Student: The target is the bacterial nitroimidazole reductase NimA: MRKDVTDDPAIVAEVLRAAEFMSLAVQDAQGLYCVPVNFACRDGVLFFHSAKKGRKIEALRRAEAAGTSVAFSAATDLKVKTGDKACQWGYTFRCVLGSGTVRELSDPAEARAGLGVIMAKYAGSDDFPYDEGILTKTAVLALRVGQATARLKLA

The starting minibinder is: GLSEAELEEAKAETRKDFREHAERNVEGGDEEVEERMRIVDKMLAKATNGESLAYVVRQLQVAKFLITF

Modelled complex:
Amino acid sequence: MRKDVTDDPAIVAEVLRAAEFMSLAVQDAQGLYCVPVNFACRDGVLFFHSAKKGRKIEALRRAEAAGTSVAFSAATDLKVKTGDKACQWGYTFRCVLGSGTVRELSDPAEARAGLGVIMAKYAGSDDFPYDEGILTKTAVLALRVGQATARLKLA
Amino acid sequence: GLSEAELEEAKAETRKDFREHAERNVEGGDEEVEERMRIVDKMLAKATNGESLAYVVRQLQVAKFLITF
Repeated sequence: MRKDVTDDPAIVAEVLRAAEFMSLAVQDAQGLYCVPVNFACRDGVLFFHSAKKGRKIEALRRAEAAGTSVAFSAATDLKVKTGDKACQWGYTFRCVLGSGTVRELSDPAEARAGLGVIMAKYAGSDDFPYDEGILTKTAVLALRVGQATARLKLA
Repeated sequence: GLSEAELEEAKAETRKDFREHAERNVEGGDEEVEERMRIVDKMLAKATNGESLAYVVRQLQVAKFLITF
């Protein structure tokens, strides 16, 4: 493994906690499809949400049915290093590349719990105010990580 | 507290804000936006004072987040 790359689950989880969003890559009938989502990681599972209509959810449902992996990437702490000479220029970051299998959480209690994981990250509480009618318009999905590495380019 | 006129004005502004956000973000076109607006109208109808309106507004902030991507 490269010296700035690790598969340590604690380091992977911390980068995923810090990242604002991830990009998902999935194959569908129209080709490769790559989209950003808000997400939260708990115990090796990435929870995210989607509308129940559109290309995104259709591509994810196809991947679930076929058992095919969905790839993801997330980055944080992005900073350009500068200097007077070209060789002093660089770029620091923390990122995760990975893949896993997705499942749509069709059980309402399971979906509500997954939303709680997401809301704890973005709103600071898994006990958030919501309307049941609005929630019925939201799909909640879980990506179980099969493989992930973190790269920590800090200098 | 809010007067009845102030309450209705606040509701109208809240409704407008959500609709504009949904039009930019909801997949599925105009029908999906209108379905959400019917739900929003039911939620706003439950608000009878400033406190209950504030609660509905918090529910709608979560709803806006859920449709941003």

All structures and binding effects here are predictions from modelled interfaces, not measurements.

What does Glu35→Leu, in the binder's second helix, do?

Tutor: It is predicted to be severely damaging. Glu35 lies against the target's Lys137 and forms a salt bridge with it, whereas the leucine design has no reliable placement on the target. Losing a negative charge beside that lysine may be the cause. The starting design remains the parent sequence, on which new changes are made.

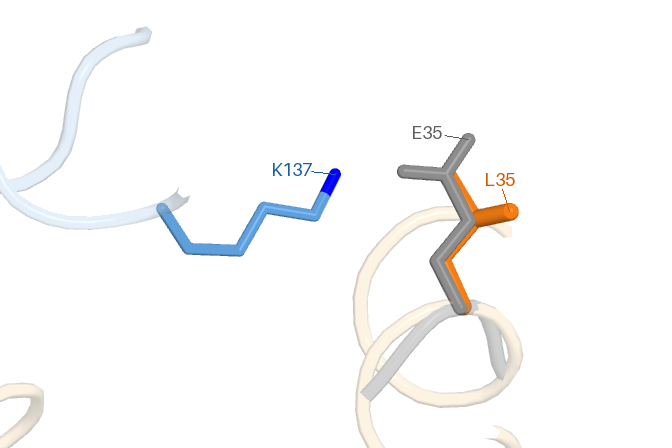
Glu35→Leu laid onto the parent's pose near Lys137, with the old side chain gray, the new one orange and the target's residues blue. Each close-up shows one of several predicted models, with close polar atoms joined by dashes; the discussion ignores those that don't recur across predictions.

Student: What about Val62→Phe in the third helix, with Phe69→Glu at the binder's tail?

Tutor: This design is predicted to bind far more weakly. Val62 sits against the target's Met119, Phe128 and Pro129, and Phe69 against its Pro36, Val37 and Asn38. With both replaced, the binding arrangement is uncertain. The ring may crowd position 62, or a charge may suit 69 poorly, but the effects can't be separated.

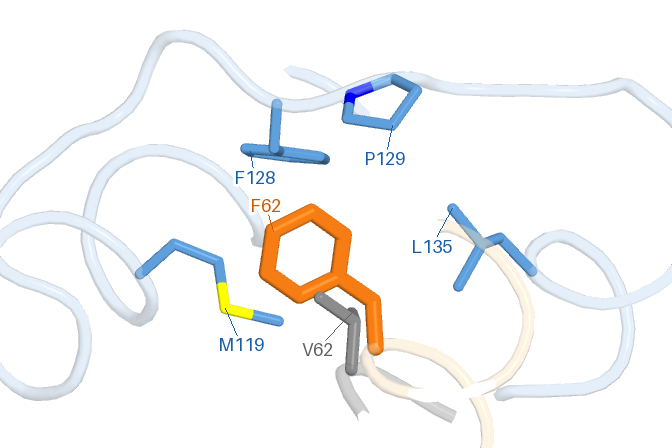
Val62→Phe beside the target's Met119, Phe128, Pro129 and Leu135.

Student: And Phe65→Val, in the third helix?

Tutor: That is predicted to be highly damaging. Phe65 nestles among the target's Asn38, Ile118, Met119 and Tyr122, and no convincing complex emerges with valine. It is probably too small to fill this largely hydrophobic site.

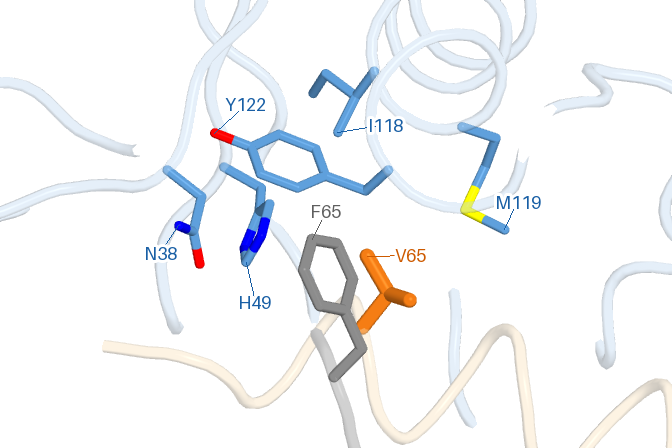
Phe65→Val among the target's Asn38, His49, Ile118, Met119 and Tyr122.

Student: How does Thr14→Leu, in the first helix, fare with Phe69→Gln?

Tutor: The pair is predicted to be advantageous, and this becomes the parent sequence. Phe69 offers a ring for packing and a hydrogen bond from its backbone to the target's Lys56. Gln69 keeps that bond, rests on the target's Val37, Asn38 and His49, and hydrogen-bonds to the backbones of the latter two. Its own backbone also bonds to that of the target's Ala51. Elsewhere, the binder's Arg36 and Gln59 lose hydrogen bonds.

Position 14 has no lasting target contact before or after, so an amide satisfying the target's backbone groups is the likelier explanation, though neither change is tested alone.

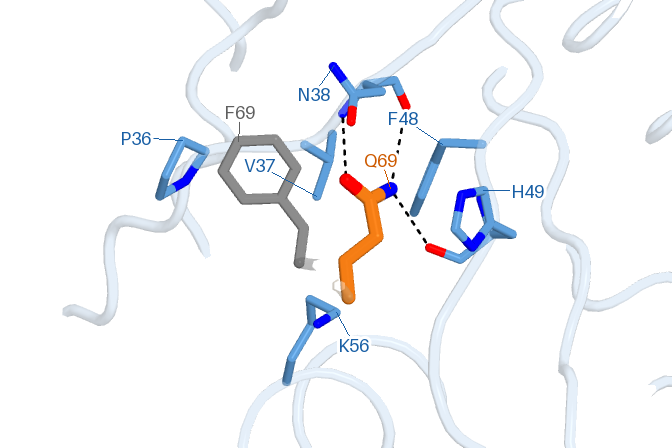
Phe69→Gln with the target's Pro36, Val37, Asn38, His49 and Lys56.

Student: What happens with Glu35→Ile plus Leu66→Asp?

Tutor: Binding is predicted to be much weaker. In the parent sequence, Glu35 pairs with the target's Lys137, while Leu66, in the third helix, touches its His49, Tyr130 and Ile134. The new design cannot be placed with confidence. Burying aspartate among those side chains is probably costly, and removing the charge at 35 may add to it.

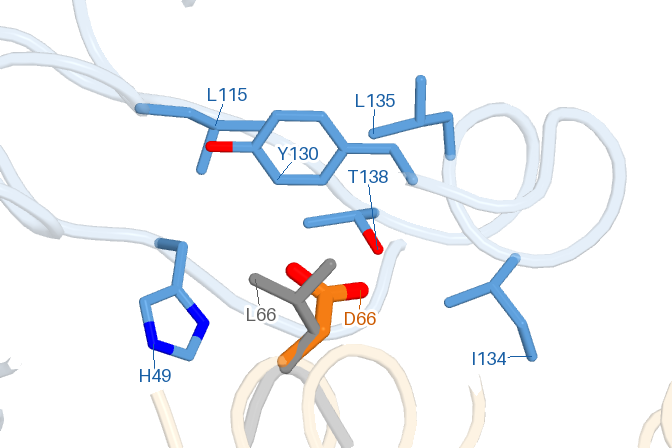
Leu66→Asp laid onto the parent's pose, near the target's His49, Leu115, Tyr130 and Ile134.

Student: And reversing a charge in the second helix, with Arg38→Glu?

Tutor: It is predicted to be tolerated, with essentially no effect. Neither side chain holds a contact with the target, which probably explains it. The parent sequence keeps Arg38.

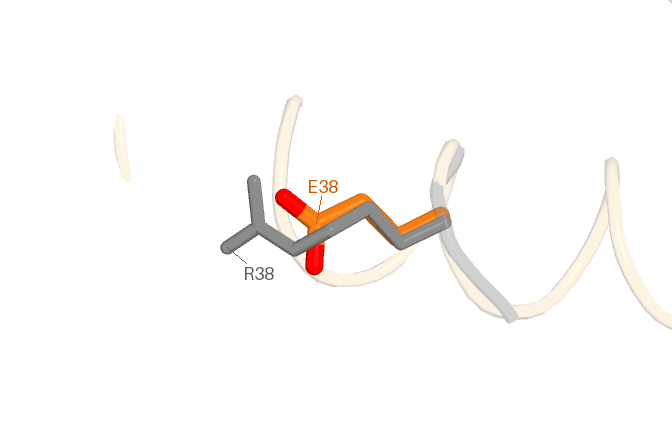
The binder's Arg38→Glu, with no target residue near enough to draw.

Student: What of Arg36→Asp in the second helix and Tyr55→Ile in the third?

Tutor: Predicted binding is about the same, so neither is kept. Arg36 lies against the target's Lys137 despite their like charges. Aspartate makes a salt bridge there, and the binder's Glu32 gains one too, while its Ile39 loses touch with that lysine. Ile55 rests on the target's Pro129, as tyrosine does. The contacts don't explain why better charge pairing brings no gain.

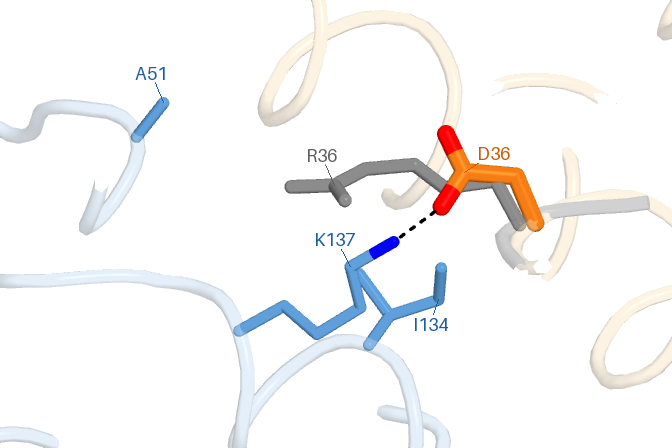
Arg36→Asp near the target's Ala51, Ile134 and Lys137.

Student: What does Ile39→Val do in the second helix?

Tutor: The design is predicted to bind more weakly. Ile39 covers the target's Gly133, Ile134 and Lys137. Valine, one carbon smaller, reaches only the first two, suggesting a looser fit.

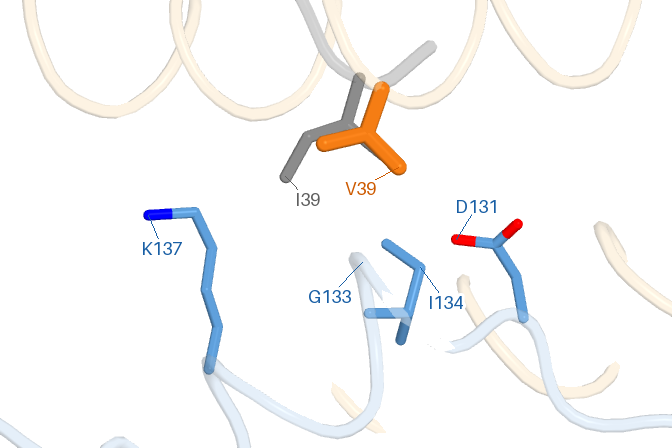
Ile39→Val beside the target's Asp131, Gly133, Ile134 and Lys137.

Student: And Ile39→Met together with Gln59→Ala?

Tutor: That is predicted to be very damaging. The parent sequence has Ile39 on that same patch and Gln59, in the third helix, on the target's Pro129, but this design finds no dependable binding position. Flexible methionine may fit less well than branched isoleucine, or alanine may leave a gap.

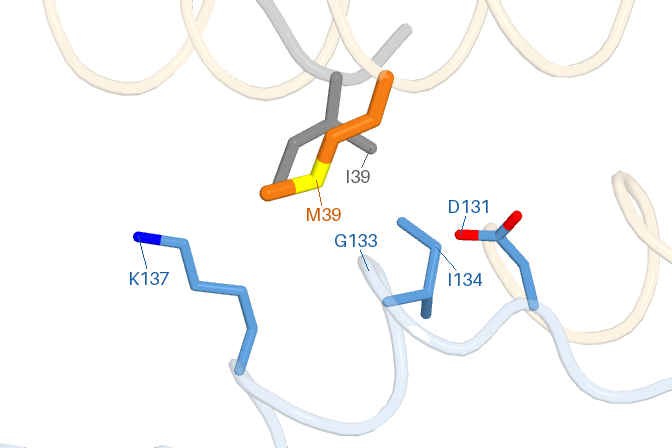
Ile39→Met beside the target's Asp131, Gly133, Ile134 and Lys137.

Student: How about Glu32→His and Arg36→Asn, both in the second helix?

Tutor: They are predicted to be tolerated, without benefit, so the parent sequence stands. Glu32's salt bridge to the target's Lys53 gives way to a glancing contact, and Asn36 only grazes the target's Ile134 and Lys137. Removing arginine's repulsion from Lys137 might offset the lost attraction.

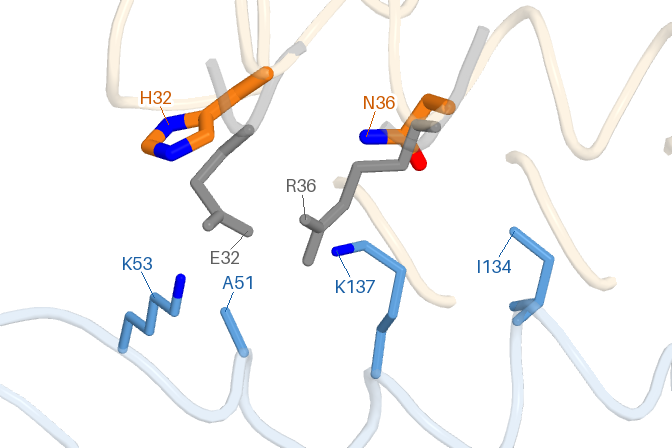
Arg36→Asn and Glu32→His with the target's Ala51, Lys53, Ile134 and Lys137.

Student: And Glu32→Pro with Phe65→Tyr?

Tutor: This design is predicted to bind far more weakly. Glu32 pairs with the target's Lys53 and Phe65 fills the site around its Ile118 and Tyr122, but the replacements yield no trustworthy complex. Proline can disrupt a helix, and tyrosine's hydroxyl may be hard to bury. Either could be responsible.

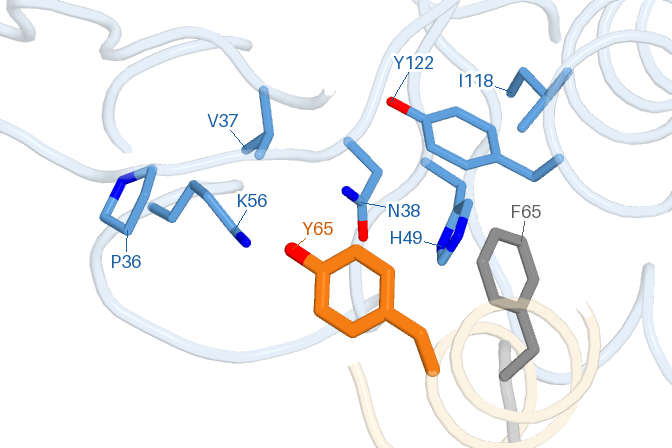
Phe65→Tyr among the target's Asn38, His49, Ile118 and Tyr122.

Student: What does Leu66→Met do?

Tutor: It is predicted to be damaging. The backbone hydrogen bond to the target's His49 survives, as does contact with its Ile134, but the side chain trades the target's His49 and Tyr130 for Leu115, Leu135 and Thr138. The binder's Gln69 also loses its hydrogen bond to His49. Methionine's longer reach may disturb the neighbouring fit.

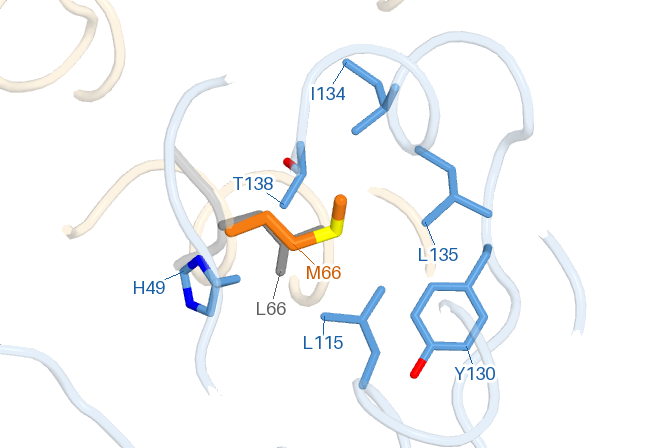
Leu66→Met among the target's His49, Leu115, Tyr130, Ile134, Leu135 and Thr138.

Student: And Glu35→Trp?

Tutor: Weaker binding is predicted. Tryptophan lies against the target's Gly133 and Lys137 but cannot make glutamate's salt bridge. Although the binder's Glu32 picks up that lysine, its Ile39 and Leu66 lose some packing. Bulk seems a poor substitute for an acidic group here.

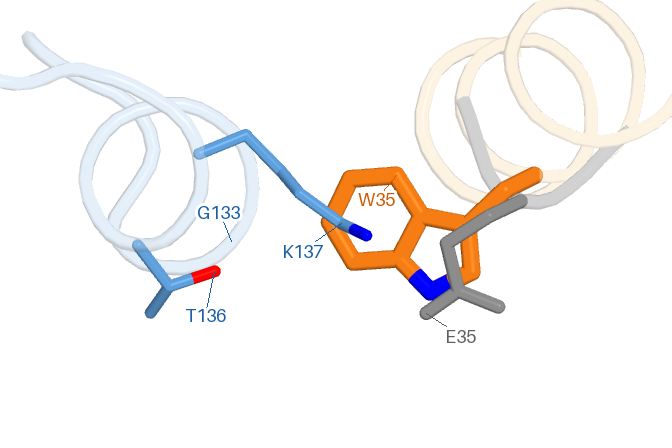
Glu35→Trp near the target's Gly133, Thr136 and Lys137.

Student: What about Met43→Val, further along the second helix?

Tutor: It is predicted to be damaging. Both side chains touch the target's Asp131, so the contacts give no clear reason. Valine's shorter reach or lower preference for helices could matter.

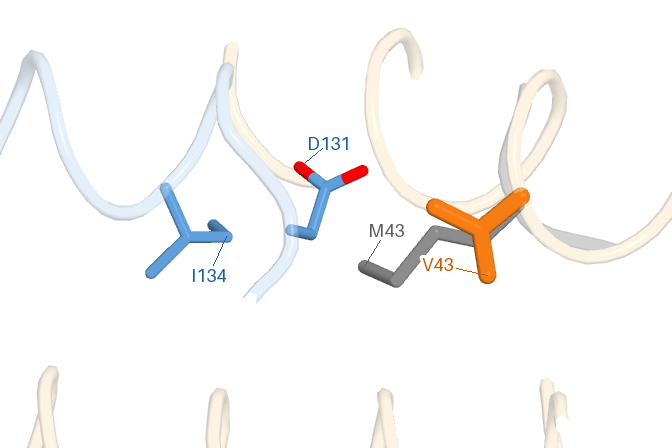
Met43→Val beside the target's Asp131 and Ile134.

Student: What comes of Val62→Ala with Phe65→Ile?

Tutor: The design is predicted to bind much more weakly. In the parent sequence, Val62 rests on the target's Phe128 and Tyr130, and Phe65 meets its Asn38, His49, Ile118, Met119 and Tyr122. With both side chains smaller, where the binder sits becomes unclear. They probably leave this hydrophobic surface underfilled, in keeping with Phe65→Val, though each change's share is unknown.

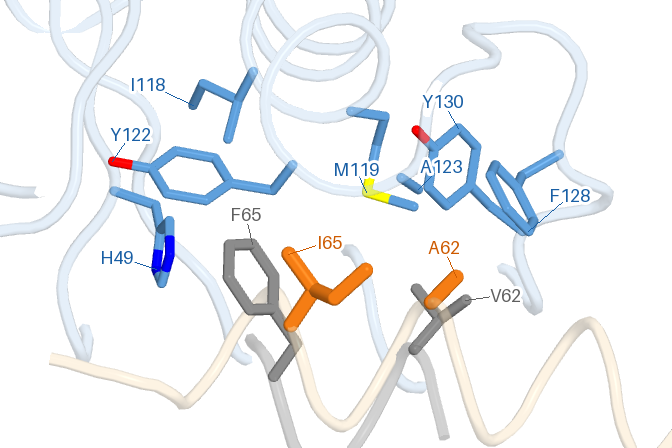
Phe65→Ile and Val62→Ala with the target's His49, Ile118, Met119, Tyr122, Phe128 and Tyr130.

Student: How does Glu27→Arg fare, in the loop before the second helix?

Tutor: The design is predicted to bind more tightly and becomes the parent sequence. Glu27 only brushes the target's Lys53, Gly54 and Arg55, and Arg27 makes no persistent contact. The binder's Val62 gains contact with the target's Met119, but that is elsewhere, and the local contacts don't explain the improvement.

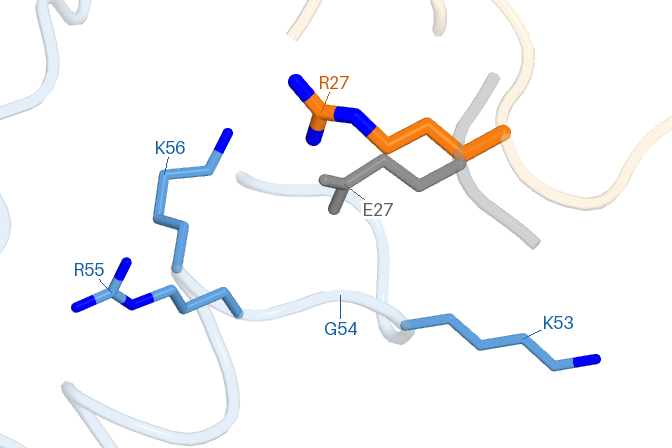
Glu27→Arg with the target's Lys53, Gly54, Arg55 and Lys56.

Student: And Glu35→Asp combined with Arg36→Tyr?

Tutor: The combination is predicted to be advantageous, and both changes are kept. Asp35 gives up glutamate's salt bridge and scarcely reaches the target's Lys137. Tyr36 removes a positive charge beside that lysine and lies against both it and the target's Ile134. The binder's Glu32 now bridges to Lys137, and its Met43 reaches Ile134. Better packing with less repulsion plausibly outweighs the lost bridge, though neither change can take sole credit.

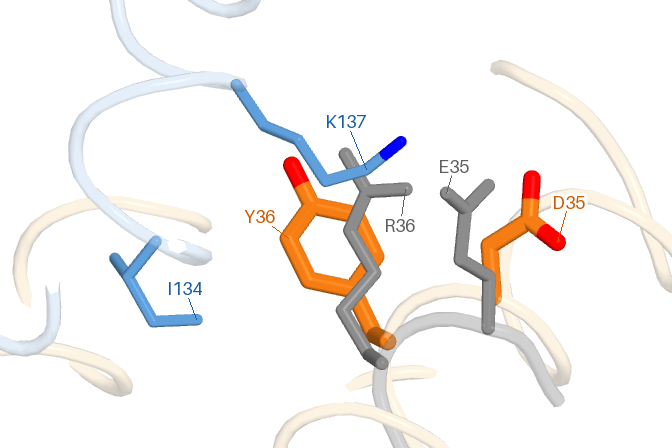
Arg36→Tyr and Glu35→Asp beside the target's Ile134 and Lys137.

Student: Which design comes out best overall?

Tutor: That last one, which carries Thr14→Leu, Glu27→Arg, Glu35→Asp, Arg36→Tyr and Phe69→Gln. It is predicted to bind far more tightly than the starting design, and its interface is modelled with confidence. Its sequence is: GLSEAELEEAKAELRKDFREHAERNVRGGDEEVEDYMRIVDKMLAKATNGESLAYVVRQLQVAKFLITQ

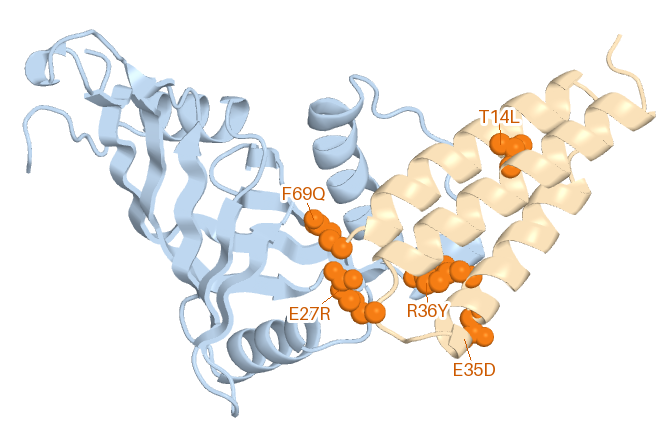
The final complex, with the target pale blue, the binder pale orange and the side chains that differ from the start as orange spheres.

Student: So what does this target want from a binder?

Tutor: The predictions favor a closely fitted hydrophobic face on the binder's third helix. That means phenylalanine at 65 against the target's Ile118, Met119 and Tyr122, leucine at 66 against its His49, and probably a compact valine at 62 by its Phe128. At the tail, they favor glutamine at 69, which hydrogen-bonds to the target's backbone, though that evidence comes from a paired change.

On the second helix, they favor isoleucine at 39 and methionine at 43, covering the target's surface from Asp131 to Ile134, and tyrosine at 36 together with an acidic residue at 35. The binder's Glu32 bridges the target's Lys53 and Lys137, although histidine is tolerated there alongside Asn36.

The predictions argue against a hydrophobic residue at binder position 35, valine at 39, 43 or 65, and methionine at 66. Proline at 32, a resized side chain at 62, tyrosine or isoleucine at 65, and a negative charge at 66 or 69 also look unfavorable, with less certainty because each comes with a second change.